# A nanobody against a Rosoideae START-like protein

The surface covered by this nanobody was a patchwork of loops and short stretches of helix, mixing charged and hydrophobic side chains. It belonged to a putative START-like domain-containing protein from Rosoideae, of which the sequence here may be one domain.

Target: MAQIAKIESHAELKSSAEKFYGFFKNNMSSFVQMFPQIFKNFEVVGGGEIRAGSVTKWTYDIGEGVMAAKIKIQALDDGNTSITFLVFEGDLLKVYNSFKAKLQLTKAGNGGSIVKWTLEFEKANANSPDPKIYAEQAIKVSKGIDAYLGRA

Starting nanobody: QVQLQESGGGLVQAGGSLRLSCAASGRTSSNYRMGWFRQAPGKEREFVAAITMLLGRTYDADSVKGRFAISRDNAKNTVYLQMNSLKPEDTAVYYCAASDGYGKKDTEGGYDYWGQGTQVTVSS

Structure prediction before any mutation:
């Protein structure tokens, strides 16, 4: 019996929604250099620019030791500054039967933005925890990108 | 902030078994790894075992491999150390530790929070 659950996290950013979104979409390959404690390798299967349907391969460490994942860009919406990531292969699926992450930027009143990460998942068993560690790391990476974009 | 409370220590005969528990409270959602260290009289604190909180990957010191097993119960925010085939040289104060970062799994510097310790004494 499937039990799809969601958790959300968000933060206020100094960068505009469009600036942050564009950087995130176009510069995922740079995350290994920007956040080497977290990201160990990144690859777009077949090469080229990220688009809806792209398959990406990640090697990363969020405190669990090195993990690997294949992630499909399930939706990419430039107009609404959102990206949906579907994890379809990897270590995470030992804990979850399904796992999606959605990045969404919205405008804030001061020229900045609010980043929201939504994790949608089905636990593989009763001992599977909520994936709060992924939500926390997504926010930390988002704040790190924001700081990078705002440097003087 | 994470608070750690160990329990289950005591006196046991060589060859016997004991299970230690470490209950975590506070902001436990930030714990990436929990572990056990021990300190015998006159010796430095040494790594015993660790477990990661999402995947449940386990790591054991060579001196306890095959005899000790770390496990966890996420619903209770508790980790356990099952100690079998105990030897007098296992006598020590056992400390629970938790990490909210990427530090090394087998060094004290890799852990941010510590319990008070529980005494394990193995008689010959």
């Amino acid at each position: 019996m499937a039990q799809i659950a969601k958790i959300e996290s968000h933060a206020e950013l100094k960068s505009s929604a469009e600036k942050f979104y564009g950087f995130f979409k176009n510069n995922m390959s740079s995350f290994v250099q920007m956040f080497p404690q977290i990201f160990k390798n990144f690859e777009v299967v077949g090469g080229g620019e990220i688009r809806a349907g792209s398959v990406t391969k990640w090697t990363y460490d969020i405190g669990e030791g090195v993990m690997a994942a294949k992630i499909k860009i399930q939706a990419l919406d430039d107009g609404n500054t959102s990206i949906t990531f579907l994890v379809f292969e990897g270590d995470l699926l030992k804990v979850y039967n399904s796992f999606k992450a959605k990045l969404q930027l919205t405008k804030a009143g001061n020229g900045g933005s609010i980043v929201k990460w939504t994790l949608e998942f089905e636990k593989a068993n009763a001992n599977s925890p909520d994936p709060k560690i992924y939500a926390e790391q997504a926010i930390k990476v988002s704040k790190g990108i924001d700081a990078y974009l705002g440097r003087a | 902030q994470v608070q750690l409370q160990e329990s289950g220590g005591g006196l046991v005969q060589a060859g016997g078994s004991l299970r230690l528990s470490c209950a975590a409270s506070g902001r436990t959602s930030s714990n990436y790894r929990m572990g056990w260290f021990r300190q015998a009289p006159g010796k430095e604190r040494e790594f015993v075992a660790a477990i990661t909180m999402l995947l449940g990957r386990t790591y054991d010191a060579d001196s306890v491999k095959g005899r000790f097993a770390i496990s966890r119960d996420n619903a209770k925010n508790t980790v356990y150390l099952q100690m079998n085939s105990l030897k007098p040289e296992d006598t020590a104060v056992y400390y629970c530790a938790a990490s909210d970062g990427y530090g090394k799994k087998d060094t004290e510097g890799g852990y941010d929070y510590w319990g008070q310790g529980t005494q394990v004494t193995v008689s010959s």

All structures and binding changes came from computer modelling rather than measurement. Numbering runs sequentially along each chain, without an antibody scheme. Each variant was built on and compared with the reference, the best design up to that point.

## CDR2 and the target's Glu64 loop

Mutating binder Arg57 to Tyr weakened predicted binding. The arginine had formed a salt bridge with target Asp91 and hydrogen-bonded to the backbone of Glu64 and Val66. The variant could not be placed reliably, but a neutral ring would be a poor substitute for that charged donor.

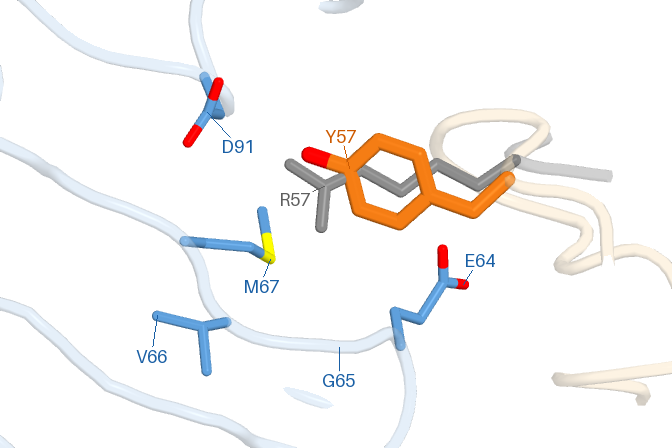
Arg57 to Tyr near target Glu64, Val66 and Asp91, with the old side chain gray, the new one orange and target residues blue. Each close-up shows one of several predicted models, with close polar atoms joined by dashes; only those that persist from model to model count as bonds in the text.

The Leu54 to Arg variant was also expected to bind more weakly than the reference. Leucine had nestled among target Glu64, Val95, Tyr96, Pro129 and Tyr134. No dependable model emerged, though this largely hydrophobic patch probably disfavored a charge.

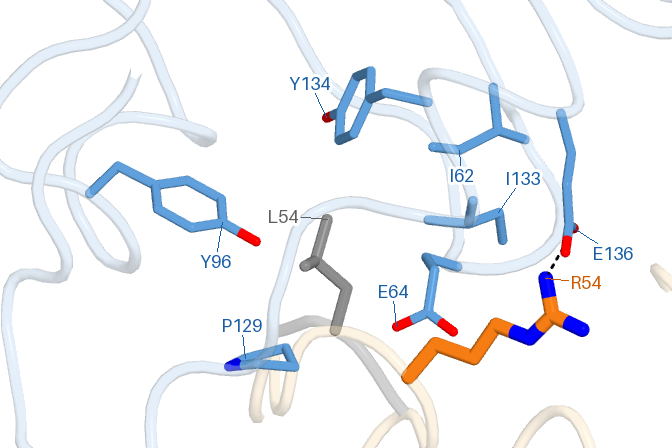
Leu54 to Arg near target Glu64, Tyr96, Pro129 and Tyr134.

## CDR1 and the neighboring CDR2 contacts

With Arg33 changed to Tyr, the reference was outperformed in the prediction, and this variant replaced it. Both side chains only grazed target Gly63, so direct contacts explained little. Elsewhere, binder Lys105 gained a hydrogen bond to the Gly63 backbone, hinting at an indirect effect.

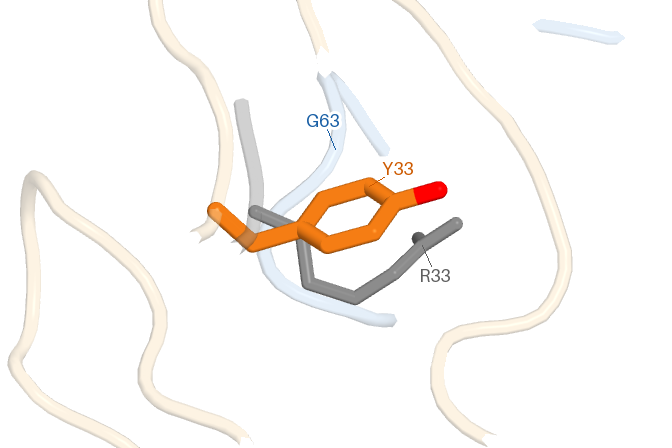
Arg33 to Tyr beside target Gly63.

Tyr32 to Phe seemed neutral for modelled binding and was not kept. Removing the hydroxyl cost hydrogen bonds to target Glu136 and Gln137, but the ring still lay against Ile62 and Ile133 and now met Gly63. Packing apparently mattered more here than the polar contacts.

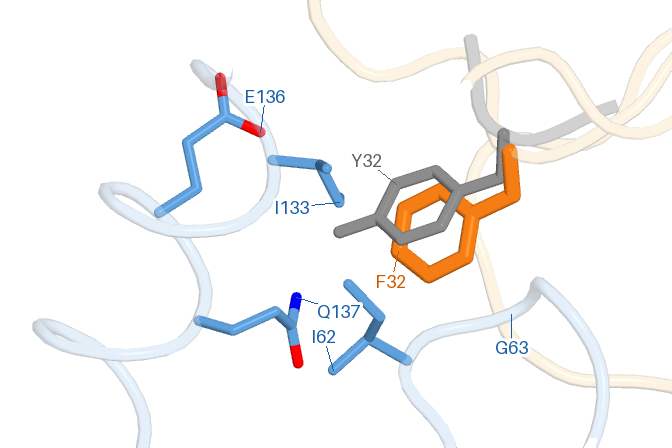
Tyr32 to Phe among target Ile62, Gly63, Ile133, Glu136 and Gln137.

Combining Tyr32 to Met with Leu55 to Tyr made predicted binding much weaker. The pair removed the ring at 32 and enlarged a leucine that had fitted against target Glu64, Met67, Asp91 and Val95. The complex was too uncertain to interpret, and neither mutation could be singled out.

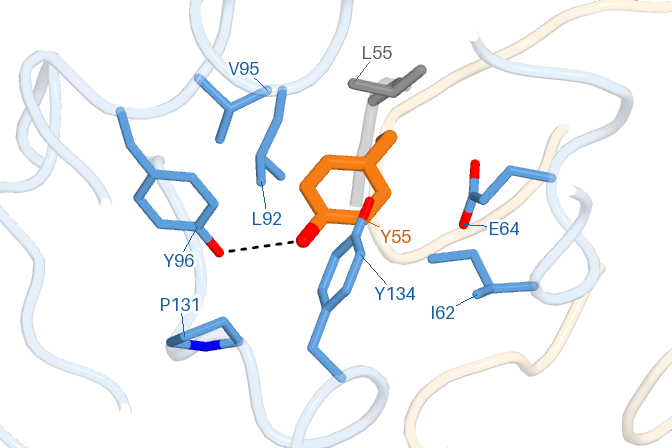
Leu55 to Tyr near target Glu64, Leu92, Val95 and Tyr96.

A variant carrying Leu54 to Trp and Arg57 to His was expected to fall far below the reference. It gave no trustworthy structure. Tryptophan may have crowded the leucine's patch, while the shorter, mostly neutral histidine was unlikely to preserve the salt bridge to target Asp91.

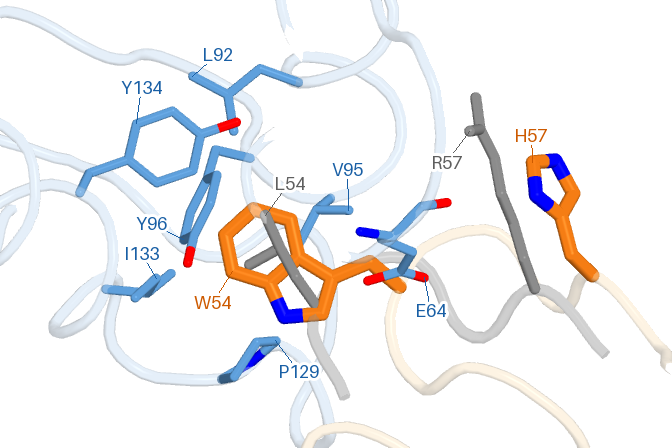
Leu54 to Trp and Arg57 to His, with target Glu64, Val95, Tyr96 and Tyr134.

With Leu54 to Ile and Arg57 to His, the reference again remained much the better predicted binder, and the variant's placement was unresolved. Isoleucine preserved size and hydrophobicity, which cast suspicion on the shared histidine, although the altered branching could also have mattered.

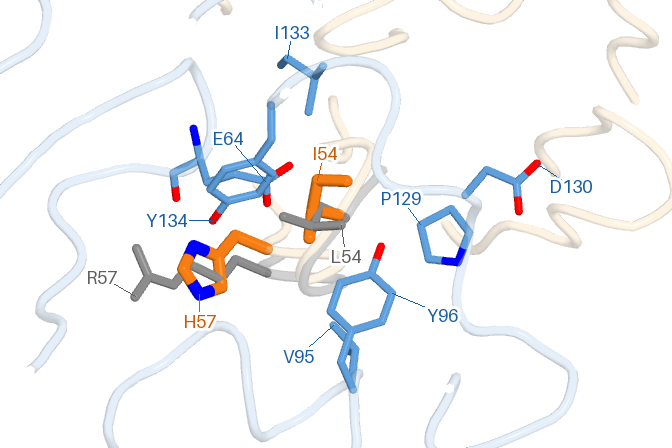
Leu54 to Ile and Arg57 to His, with target Glu64, Val95, Tyr96 and Tyr134.

Tyr32 to Phe together with Arg57 to Lys appeared to hurt modelled binding. Lysine still reached the target's Glu64 backbone but lost Val66 and the Asp91 salt bridge. Phe32 touched only Ile133, and binder Tyr102 let go of target Gln137. Since Phe32 alone had been neutral, lysine was the likelier cause, suggesting that arginine's reach and branched tip mattered beyond its charge.

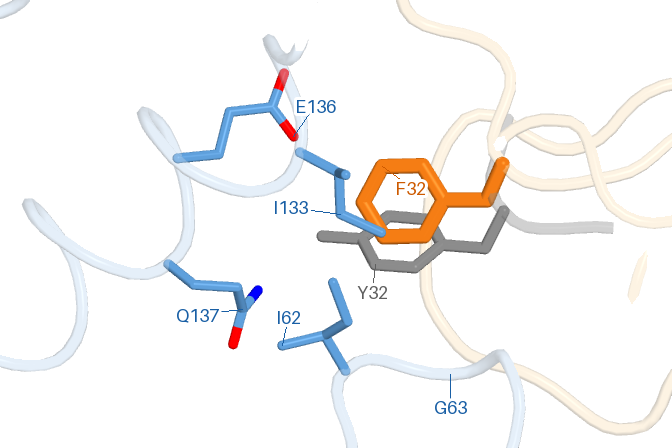
Tyr32 to Phe near target Ile62, Ile133, Glu136 and Gln137.

Changing Thr52 to Asn sharply reduced predicted binding. Threonine had both hydrogen-bonded to and rested against target Glu64. With no reliable model, the cause stayed uncertain, but a longer amide may not have reproduced that compact fit.

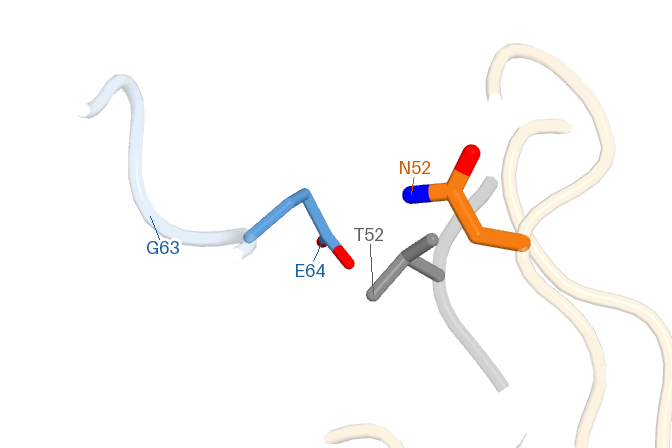
Thr52 to Asn beside target Gly63 and Glu64.

## The flanks at CDR1 and CDR3

The variant with Ser29 to Glu and Tyr102 to Gln was expected to bind more strongly, and became the reference. Glu29 added a salt bridge to target Lys132, which serine had merely touched. Gln102 stayed against target Ile62 and Gly63 but traded Gln137 for a hydrogen bond to the Asp61 backbone. Binder Leu54 also shifted from target Pro129 and Tyr134 toward Pro131 and Ile133. Either mutation could have supplied the gain.

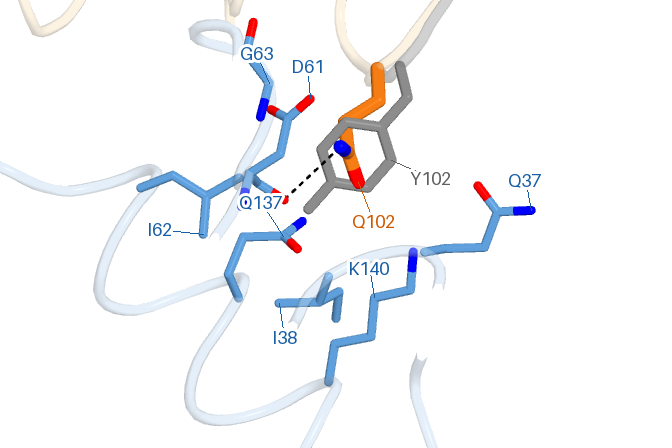
Tyr102 to Gln near target Asp61, Ile62, Gly63 and Gln137.

Taking Gln102 on to Arg surpassed that reference in the prediction and was carried forward. Arginine gave up the packing against target Ile62 and Gly63 but hydrogen-bonded to the backbone of Gln37 as well as Asp61. Binder Tyr32, Met53 and Lys105 also gained contacts with target Gly63 or Glu64. Together these apparently outweighed the like charge of nearby target Lys140.

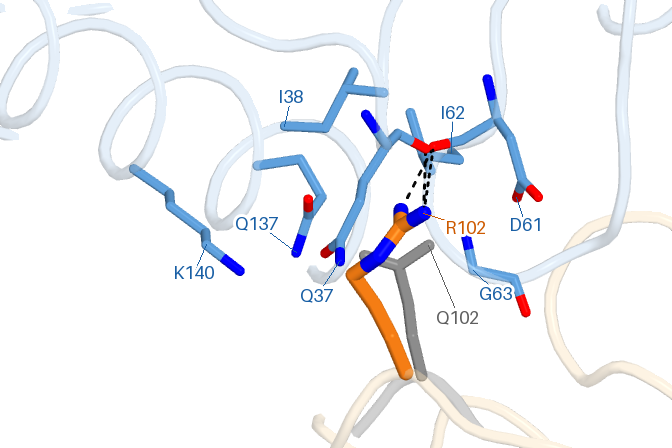
Gln102 to Arg near target Gln37, Asp61 and Lys140.

## CDR1 positions 30 and 33

Ser30 to Thr with Tyr33 to Arg looked very damaging to modelled binding. Threonine touched target Glu136 but lost serine's hydrogen bond to it, while residue 33 still only skimmed Gly63. Binder Tyr59 and Lys105 lost hydrogen bonds to the backbone of target Glu64 and Gly63, respectively, and Leu54 left target Ile133.

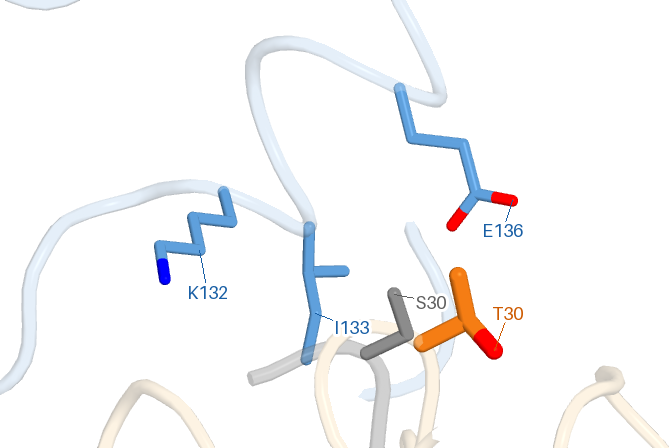
Ser30 to Thr near target Lys132, Ile133 and Glu136.

Tyr33 to Arg alone also left predicted binding far weaker, so it sufficed for a large loss. Its own slight contact with target Gly63 was unchanged. The Tyr59 and Leu54 contacts vanished again, however, and binder Leu55 lost target Leu92. Tyr33 may therefore have helped position CDR2.

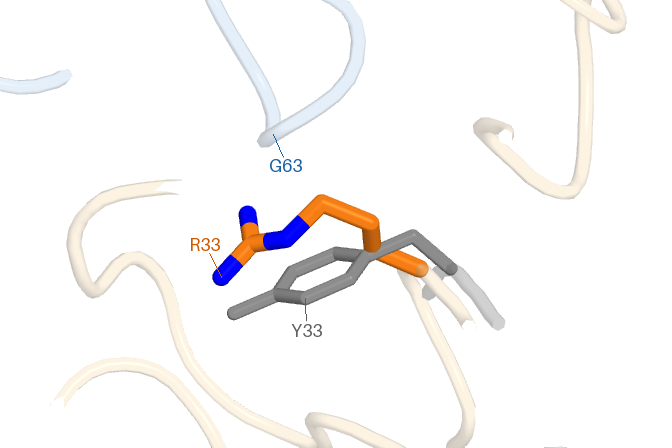
Tyr33 to Arg beside target Gly63.

The lone Ser30 to Thr variant was expected to bind on par with the reference, which stayed in place. Threonine only brushed target Ile133 and Glu136, suggesting that serine's hydrogen bond to Glu136 contributed little.

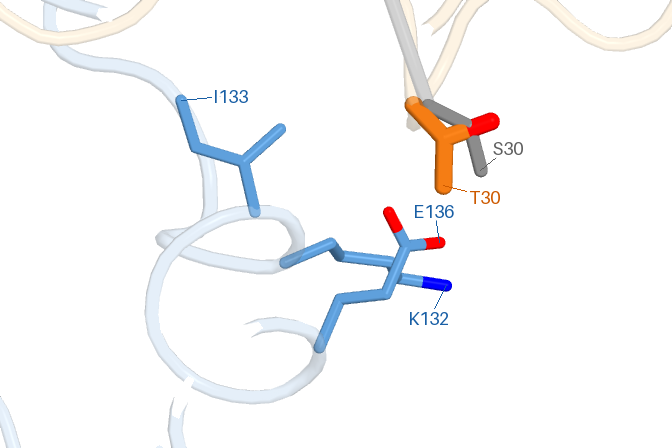
Ser30 to Thr alone, with target Lys132, Ile133 and Glu136.

## CDR2 beside the target's Leu92

With Leu55 changed to Gln, the reference remained by far the better predicted binder. Glutamine kept the main-chain hydrogen bond to target Glu64 and still touched Glu64 and Met67, but lost Asp91 and Leu92. Binder Leu54 shifted too, leaving target Glu64 and Tyr96 for Val95, Pro129 and Tyr134. A polar amide probably suited this partly greasy spot less well than leucine.

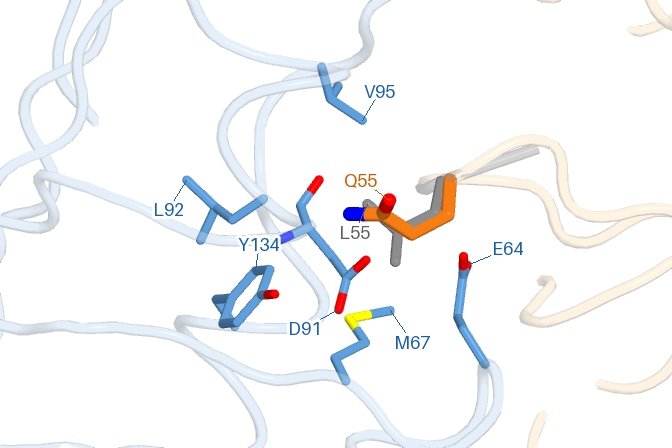
Leu55 to Gln among target Glu64, Met67, Asp91 and Leu92.

## What the target wants

The best design carried Ser29 to Glu, Arg33 to Tyr and Tyr102 to Arg. Its predicted binding was far better than the start's, with moderate confidence in the modelled interface.

Final nanobody: QVQLQESGGGLVQAGGSLRLSCAASGRTESNYYMGWFRQAPGKEREFVAAITMLLGRTYDADSVKGRFAISRDNAKNTVYLQMNSLKPEDTAVYYCAASDGRGKKDTEGGYDYWGQGTQVTVSS

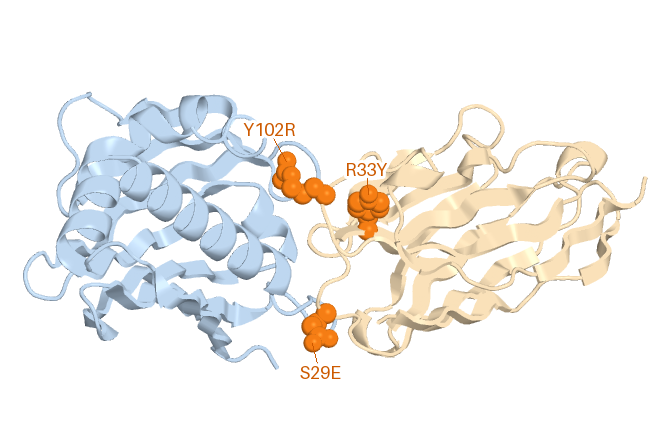
The final complex, with the target pale blue, the binder pale orange and side chains differing from the start as orange spheres.

The predictions favored a binder that gripped the target's Glu64 loop through CDR2: a compact threonine at 52, leucines at 54 and 55 against the hydrophobic surface around Met67, Leu92 and Tyr96, and arginine at 57 reaching Asp91.

Around that core, they favored an aromatic ring at binder position 32, tyrosine at 33, and arginine at 102 donating hydrogen bonds to the target backbone. Position 30 accepted serine or threonine. Glu29 suited target Lys132 chemically, but was never tested alone, and its salt bridge was absent from the final model.

The changes to avoid, on these predictions, were charged or polar replacements for the leucines, asparagine at 52, arginine at 33, and giving up Arg57, probably even for lysine.